# Fitting a nanobody to a helix and loop of an aldolase

How does a binder hold a surface that puts oily rings right beside charged side chains? Covering the rings is usually rewarding, while taking water away from a charge has a cost. That problem is posed by the end of a helix and the following loop in 2,4-dihydroxyhept-2-ene-1,7-dioic acid aldolase from Alphaproteobacteria. All structures and binding effects here come from computer modelling, not measurement.

The target sequence, possibly one domain of the enzyme: METRLKSSATIPTTEAQRYMVQLCKHFGHKVPATFEGQEGRITFEMGEAAMRASPETLMIISQAADPEGLGRLEQVMASHLKRFAFREPDLAVDWRRGA

The starting nanobody: QVQLQESGGGLVEAGGSLRLSCLGSGLTGSLEVMGWFRQAPGKEREFVASIYLDTGEINYADSVKGRFTISRDNAKNTVYLQMSSLKPEDTAVYYCAGADRNGKRVWGQGTQVTVSS

Folding the sequences together gives this model.
Amino acid sequence: METRLKSSATIPTTEAQRYMVQLCKHFGHKVPATFEGQEGRITFEMGEAAMRASPETLMIISQAADPEGLGRLEQVMASHLKRFAFREPDLAVDWRRGA
Amino acid sequence: QVQLQESGGGLVEAGGSLRLSCLGSGLTGSLEVMGWFRQAPGKEREFVASIYLDTGEINYADSVKGRFTISRDNAKNTVYLQMSSLKPEDTAVYYCAGADRNGKRVWGQGTQVTVSS
Repeated sequence: METRLKSSATIPTTEAQRYMVQLCKHFGHKVPATFEGQEGRITFEMGEAAMRASPETLMIISQAADPEGLGRLEQVMASHLKRFAFREPDLAVDWRRGA
Repeated sequence: QVQLQESGGGLVEAGGSLRLSCLGSGLTGSLEVMGWFRQAPGKEREFVASIYLDTGEINYADSVKGRFTISRDNAKNTVYLQMSSLKPEDTAVYYCAGADRNGKRVWGQGTQVTVSS
């Protein structure tokens, strides 16, 4: 039985929709990525990232089969979000791991 | 290592125009986006404009839309900020900034723009 590890981040920003779409479009060149309305999903080899955009926050939920894969997914999502969030240089992505 | 050097700041009357330049040197091929921020005395640094070097996507702060234009030359990693219809509220130190594909930032030392009323 495969157990999936989860990690989440809630990022305060008024640009959540734009960042979500940018992330999905960027990664969609290499891996399955979809977005519709206020939700997005990117499926990597090491795991899956789900996103939910509201007017005040971007929520990202990352899932992977093991801690190393989850860590890589966290880093990939955070680094690319910071790249797209050029106008918000102090934006921080704080991951909270859970079972 | 990337270094950014601003030029073109100065004193200008309200309603006037000024053009800032940002020259990148070093490993400038690593930058994915360049842009401008500004900081007035006693205020937090704020975003002004950006241009993504791979796509050409441009963004402006609402406070400067229609008055400022960001552009780049064909010789890559040099960006300009054309400022028009300047107001005393535009008085600030203007910083050039860049970021690589991982979002790591580099900042210039800043150039003073003073708009007299």

Numbering is sequential along each chain, with no antibody scheme. Every residue named from 75 to 90 is the target's, and all others are the binder's. The target's helix supplies Q75, S79, K82, R83 and F84, and its loop runs from A85 to D90.

Initially, binder V33, F37, F47, S50, A97, A99 and R105 surround target F86. E32 pairs with target R83, W107 rests on P89, and Y52 and R105 hydrogen-bond to the target's backbone. Each mutant is compared with the baseline, the best design so far.

## CDR1 and its neighbors

Problem: What does the CDR1 mutation V33Y do?

Solution: Predicted affinity falls sharply. Valine lies against target F86, whereas the tyrosine mutant finds no reliable docking position. The added ring is probably too large for this space.

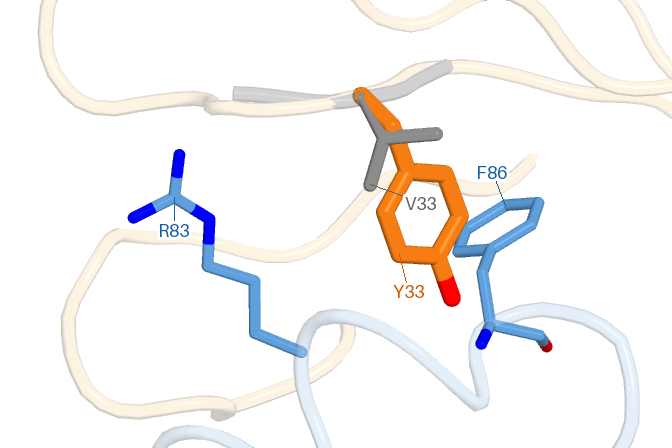
V33Y laid onto the earlier design's pose near R83 and F86, with the old side chain gray, the new one orange and target residues blue. These views use one predicted model apiece and draw its polar contacts as dashes; the description keeps to bonds found in a majority of the models.

Problem: How does E57H+N59W+R101D fare, changing CDR2 and CDR3 together?

Solution: It is expected to be a much weaker binder. E57 and N59 have no lasting target contact, and R101 only grazes S79 and R83. The mutant cannot be placed with confidence, and no single mutation can be blamed.

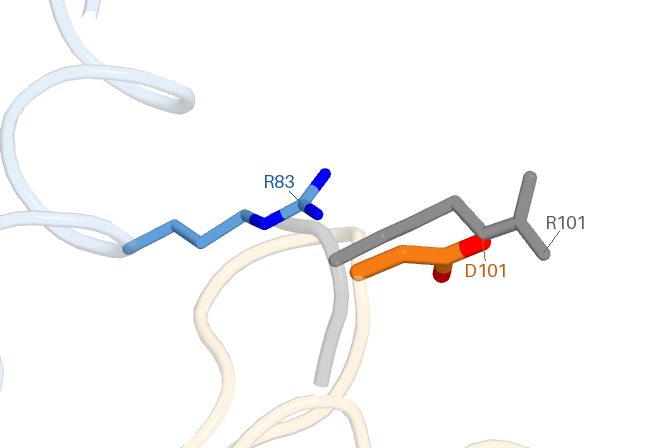
R101D laid onto the earlier design's pose beside target R83.

Problem: What happens when E32A removes a charge from CDR1?

Solution: The modelled interaction gets stronger. The salt bridge to target R83 disappears, but alanine still packs against that arginine, and the backbone of binder R101 gains a hydrogen bond to it. The ion pair may not have repaid the cost of shedding water. E32A joins the baseline.

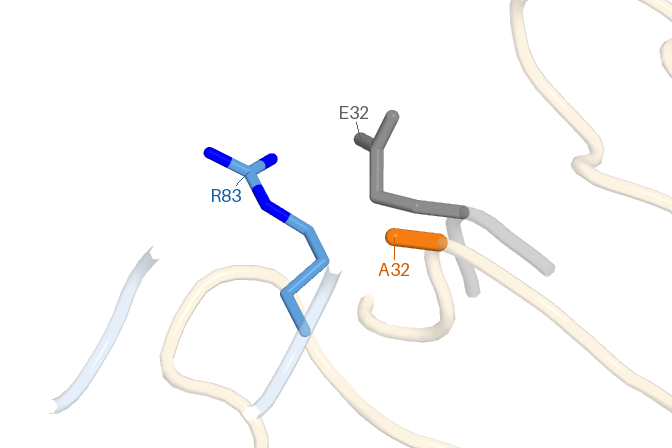
E32A beside target R83.

## The CDR3 loop

Problem: What is the combined effect of G98S+A99V+R101Y?

Solution: Predicted affinity rises. Position 98 still just brushes target F86, while V99 reaches R83 as well as F86. Y101 packs on R83 without its predecessor's backbone hydrogen bond, and R105 loses its bonds to the K82 and A85 backbone. Extra nonpolar contact and less positive charge near R83 plausibly outweigh those losses, though the credit cannot be divided. All three mutations carry forward.

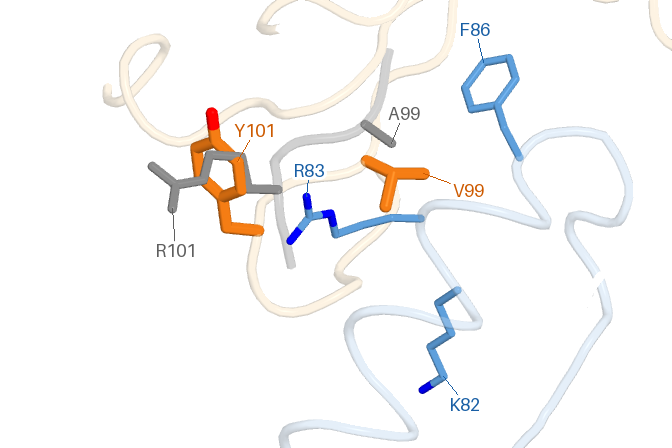
A99V and R101Y with target K82, R83 and F86.

Problem: Can glutamine stand in for arginine in R105Q?

Solution: The swap is computed to be unfavorable. Arginine packs on target F86 and P89 and hydrogen-bonds to the F86 backbone. Glutamine trades all this for a bond to the P89 backbone, presumably being too short to cover the same surface.

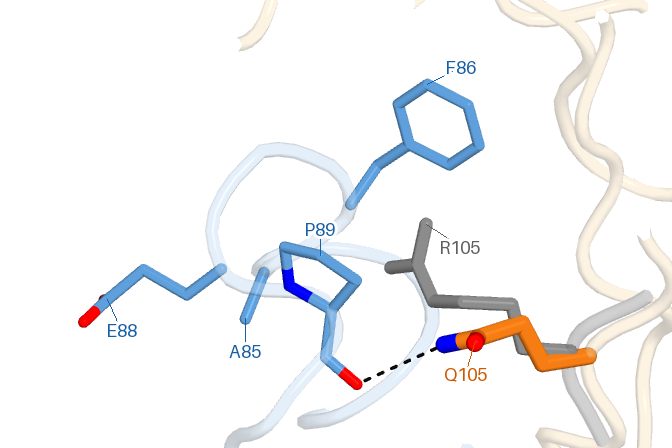
R105Q with target A85, F86, E88 and P89.

Problem: What follows when Y101M replaces a ring with a flexible chain?

Solution: Predicted affinity is about the same. Methionine packs on target R83 as tyrosine does, and adds a hydrogen bond from its backbone. An aromatic ring therefore seems optional here. The baseline keeps Y101.

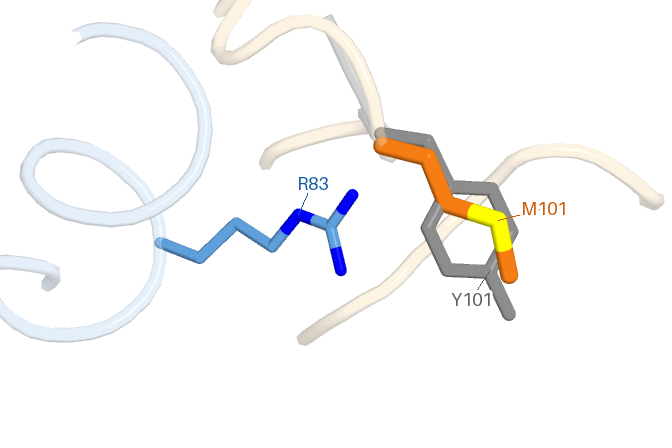
Y101M beside target R83.

Problem: How does G103E, an added acid in CDR3, affect the complex?

Solution: The modelled interaction gets much weaker. Glycine hardly meets target S79 and K82, while glutamate packs on both and forms a salt bridge with R83. Y52 gains contact with F84 and the Y101 backbone bonds to R83, but V99 loses its packing there. These mostly added contacts do not explain the drop; the loop may need glycine's flexibility.

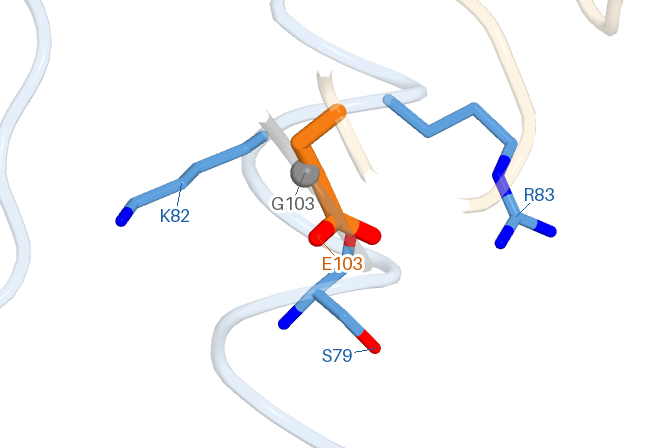
G103E with target S79, K82 and R83.

## Around target R83 and F86

Problem: What does V33W+M34I+D100Y do across CDR1 and CDR3?

Solution: Predicted affinity drops steeply. In the baseline, V33 packs on target F86, while M34 and D100 only skim F86 and R83, respectively. The mutant has no dependable pose. Crowding by tryptophan would echo V33Y, but the other mutations may contribute.

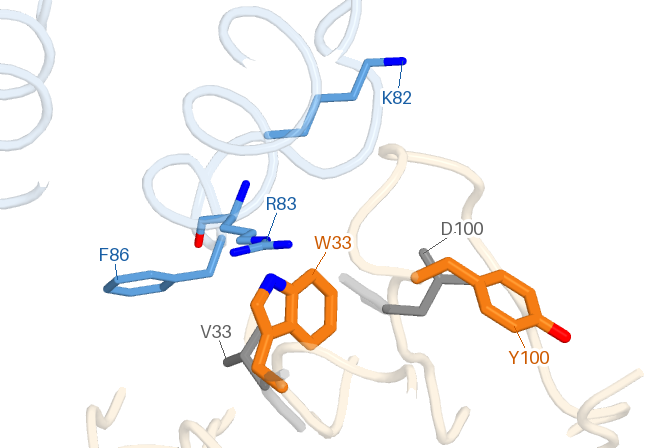
V33W and D100Y with target K82, R83 and F86.

Problem: How is V99E received in CDR3?

Solution: It is computed to be strongly unfavorable. Valine touches both target R83 and F86, but glutamate keeps only F86 and forms no salt bridge. The likely cost is an unpaired charge held against a nonpolar ring.

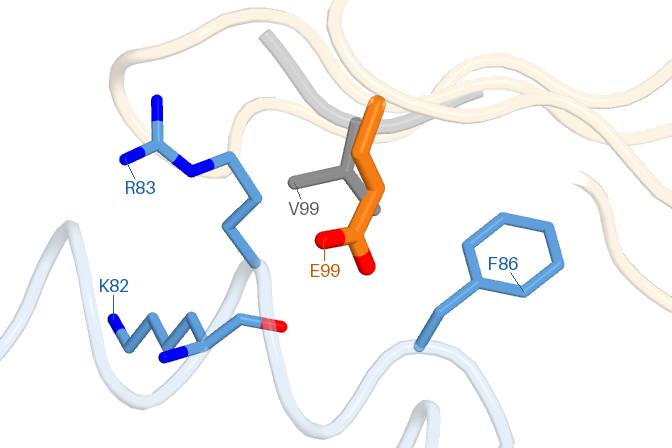
V99E with target K82, R83 and F86.

Problem: Does the single extra carbon of V33I matter?

Solution: The mutant is expected to be a weaker binder. Isoleucine packs on target F86 just as valine does, but binder Y52 loses its packing on R83. Even a little extra bulk appears to disturb the neighbors.

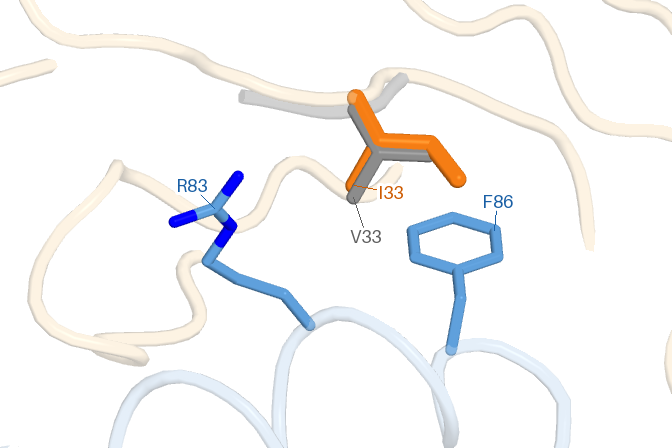
V33I with target R83 and F86.

Problem: What does a negative charge bring in Y101E?

Solution: Predicted affinity falls. Tyrosine's packing on target R83 gives way to a hydrogen bond from the binder's backbone, with no salt bridge. Methionine makes that bond too but keeps the packing, which suggests that covering the arginine matters more.

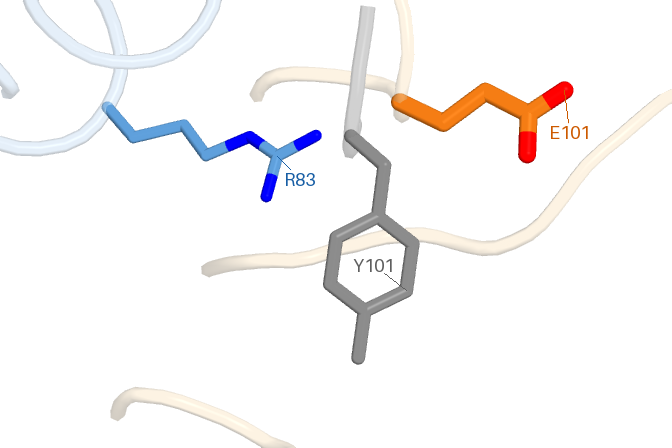
Y101E beside target R83.

Problem: One position earlier in CDR3, what does D100L do?

Solution: The mutation is computed to be favorable. Both aspartate and leucine make only glancing contact with target R83, so the contacts offer no explanation. An effect on the loop's shape or hydration is possible. D100L enters the baseline.

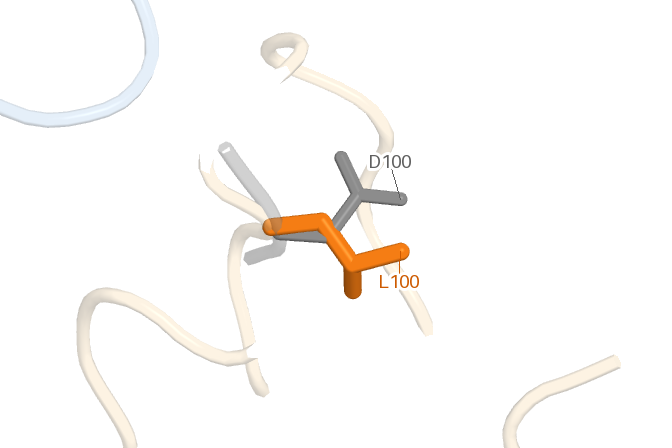
D100L, with no target residue near enough to be drawn.

Problem: How does the baseline respond to S98Y in CDR3?

Solution: The modelled interaction gets weaker. Serine brushes target F86, while tyrosine has no steady target contact, although V33 now reaches R83. The ring may shift the loop without adding useful surface.

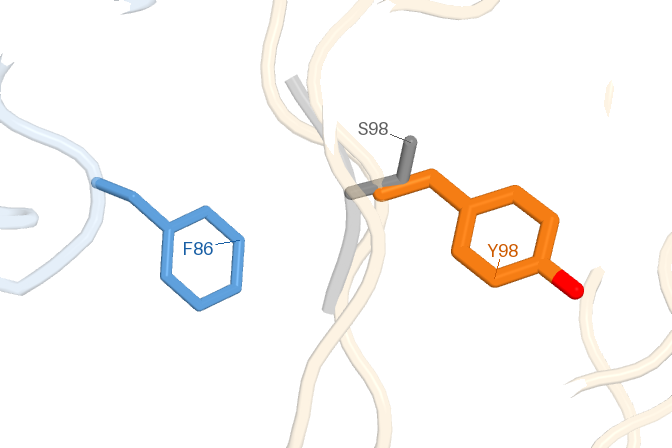
S98Y near target F86.

## Where the three CDRs meet

Problem: What comes of Y52H+S98G+R105Y, spanning CDR2 and CDR3?

Solution: Predicted affinity falls a long way. Y52 packs on target R83 and hydrogen-bonds to the R83 and F84 backbone, whereas histidine merely packs on F84. Position 98 still grazes F86. Y105 preserves arginine's contacts and adds a bond to the A85 backbone. Losing the Y52 bonds is a plausible cause, though it is not tested alone.

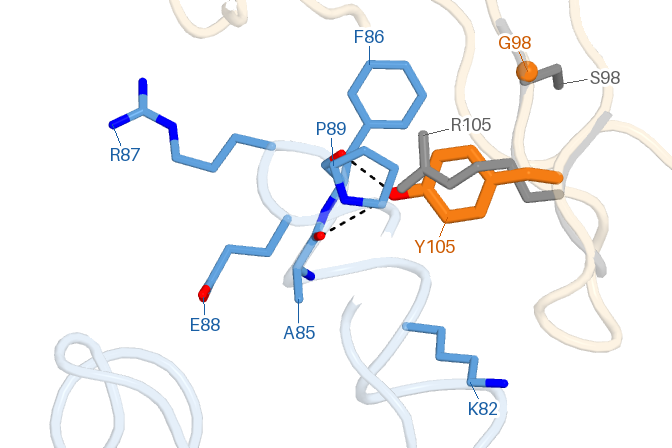
R105Y and S98G with target K82 and the loop from A85 to P89.

Problem: What does A97T do at the base of CDR3?

Solution: The modelled interaction is essentially unchanged. Threonine packs on target F86 as alanine does, so this position seems to have a little spare room. The baseline retains A97.

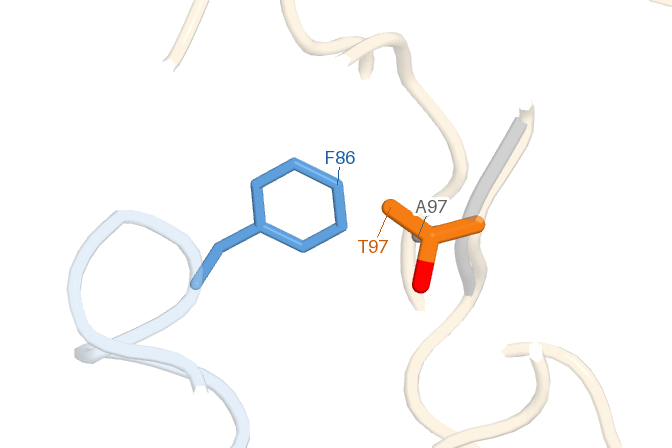
A97T beside target F86.

Problem: How does V99D, with a shorter acid than glutamate, compare with the baseline?

Solution: A much weaker binder is expected. Aspartate stays on target F86 but gives up valine's contact with R83, and W107 loses P89. With both acids faring poorly, charge seems a likelier problem than length.

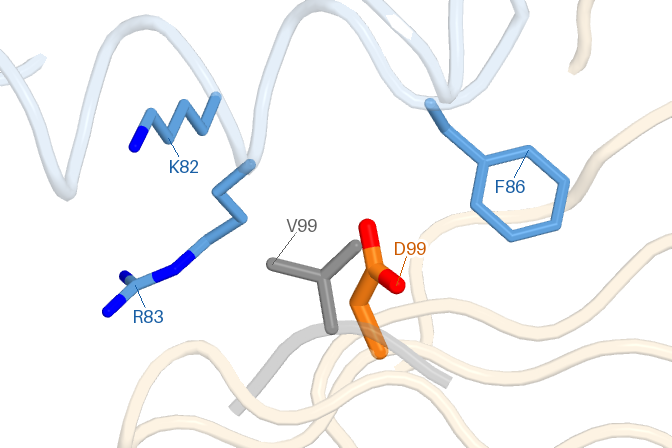
V99D with target K82, R83 and F86.

Problem: Back in CDR1, what does V33D do with little change in size?

Solution: Predicted affinity drops sharply. Aspartate still touches target F86, and binder D54 gains a salt bridge with R83, but Y52 loses both its packing on R83 and its bond to that backbone. Position 33 apparently needs to be nonpolar as well as compact.

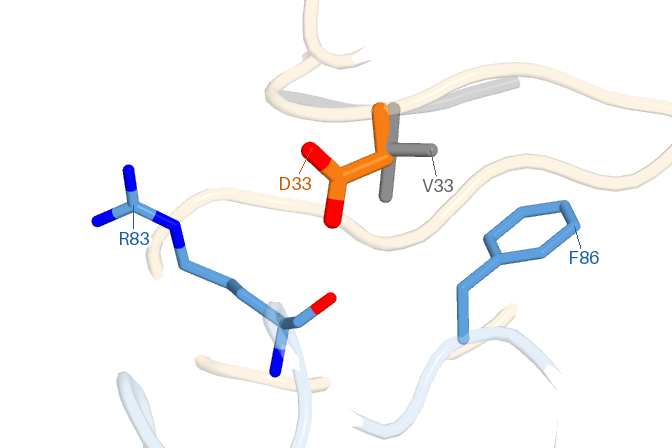
V33D with target R83 and F86.

Problem: How do the CDR2 and CDR3 mutations S50T+S98I+R105Y work together?

Solution: They are computed to be very unfavorable. T50 keeps serine's packing on target F86, while I98 loses its light touch there. Y105 still covers F86 and P89, but bonds to the backbone of K82 and A85 instead of F86. F37 also loses R87, and Y52 stops packing on R83. The added bulk may unsettle the pocket, with no single cause identifiable.

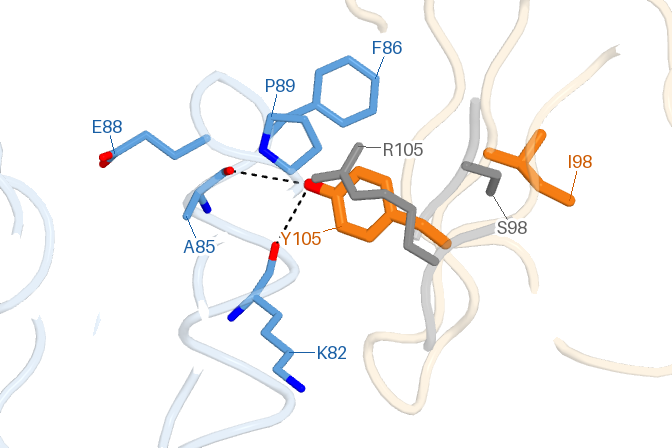
R105Y and S98I with target K82, A85, F86, E88 and P89.

Problem: What is the result of S50W+Y52L+R105V?

Solution: The modelled interaction becomes far weaker. W50 still meets target F86, but L52 loses tyrosine's hold on R83 and F84, and V105 leaves F86 and only skims P89. F37 loses R87 too. New hydrogen bonds, from N59 and the Y60 backbone to R87 and from the Y101 backbone to R83, apparently cannot compensate.

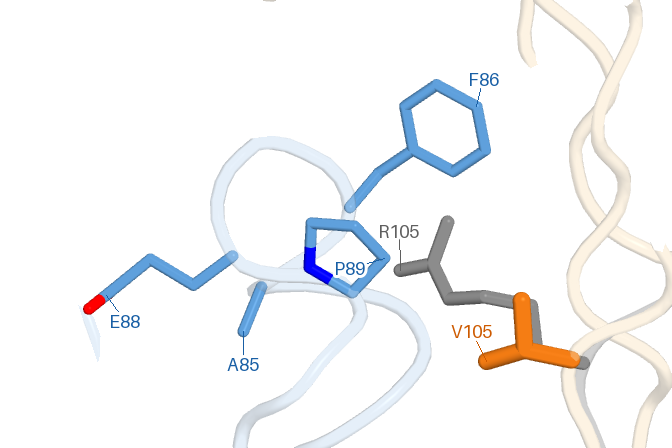
R105V with target A85, F86, E88 and P89.

## The assembled interface

The best design carries E32A+G98S+A99V+D100L+R101Y and is predicted to bind far more strongly than the starting nanobody. Its confidently modelled interface also includes a salt bridge from binder R45 to target D90 and a hydrogen bond from the N102 backbone to target Q75.

Its sequence: QVQLQESGGGLVEAGGSLRLSCLGSGLTGSLAVMGWFRQAPGKEREFVASIYLDTGEINYADSVKGRFTISRDNAKNTVYLQMSSLKPEDTAVYYCASVLYNGKRVWGQGTQVTVSS

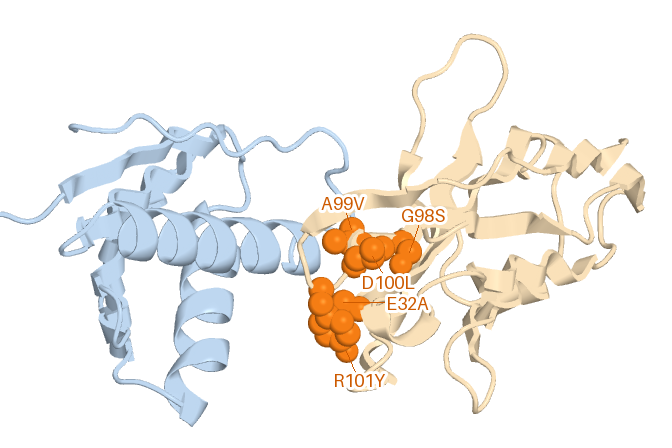
The final complex, with the target pale blue, the binder pale orange and side chains that differ from the start as orange spheres.

## What this target wants

The predictions favor a close-fitting, largely nonpolar pocket for target F86. Valine suits binder position 33, where both larger and charged residues lower predicted affinity. Valine also beats either acid at 99, and 97 accepts alanine or threonine. S50 and framework F37 and F47 complete the pocket, with F37 and W107 covering target P89, although none of these is tested alone.

At target R83, the predictions favor packing over added negative charge: alanine at 32, and tyrosine or methionine at 101. They also support keeping Y52 and R105, which combine packing with hydrogen bonds to the target's backbone, though the evidence for Y52 is indirect. Leucine at 100, serine at 98 and glycine at 103 are preferred despite little direct contact.

The changes to avoid, on these predictions, are extra bulk at 33 or 98 and acids at 33, 99, 101 or 103. Even on this charged surface, a new salt bridge is no assurance of higher predicted affinity.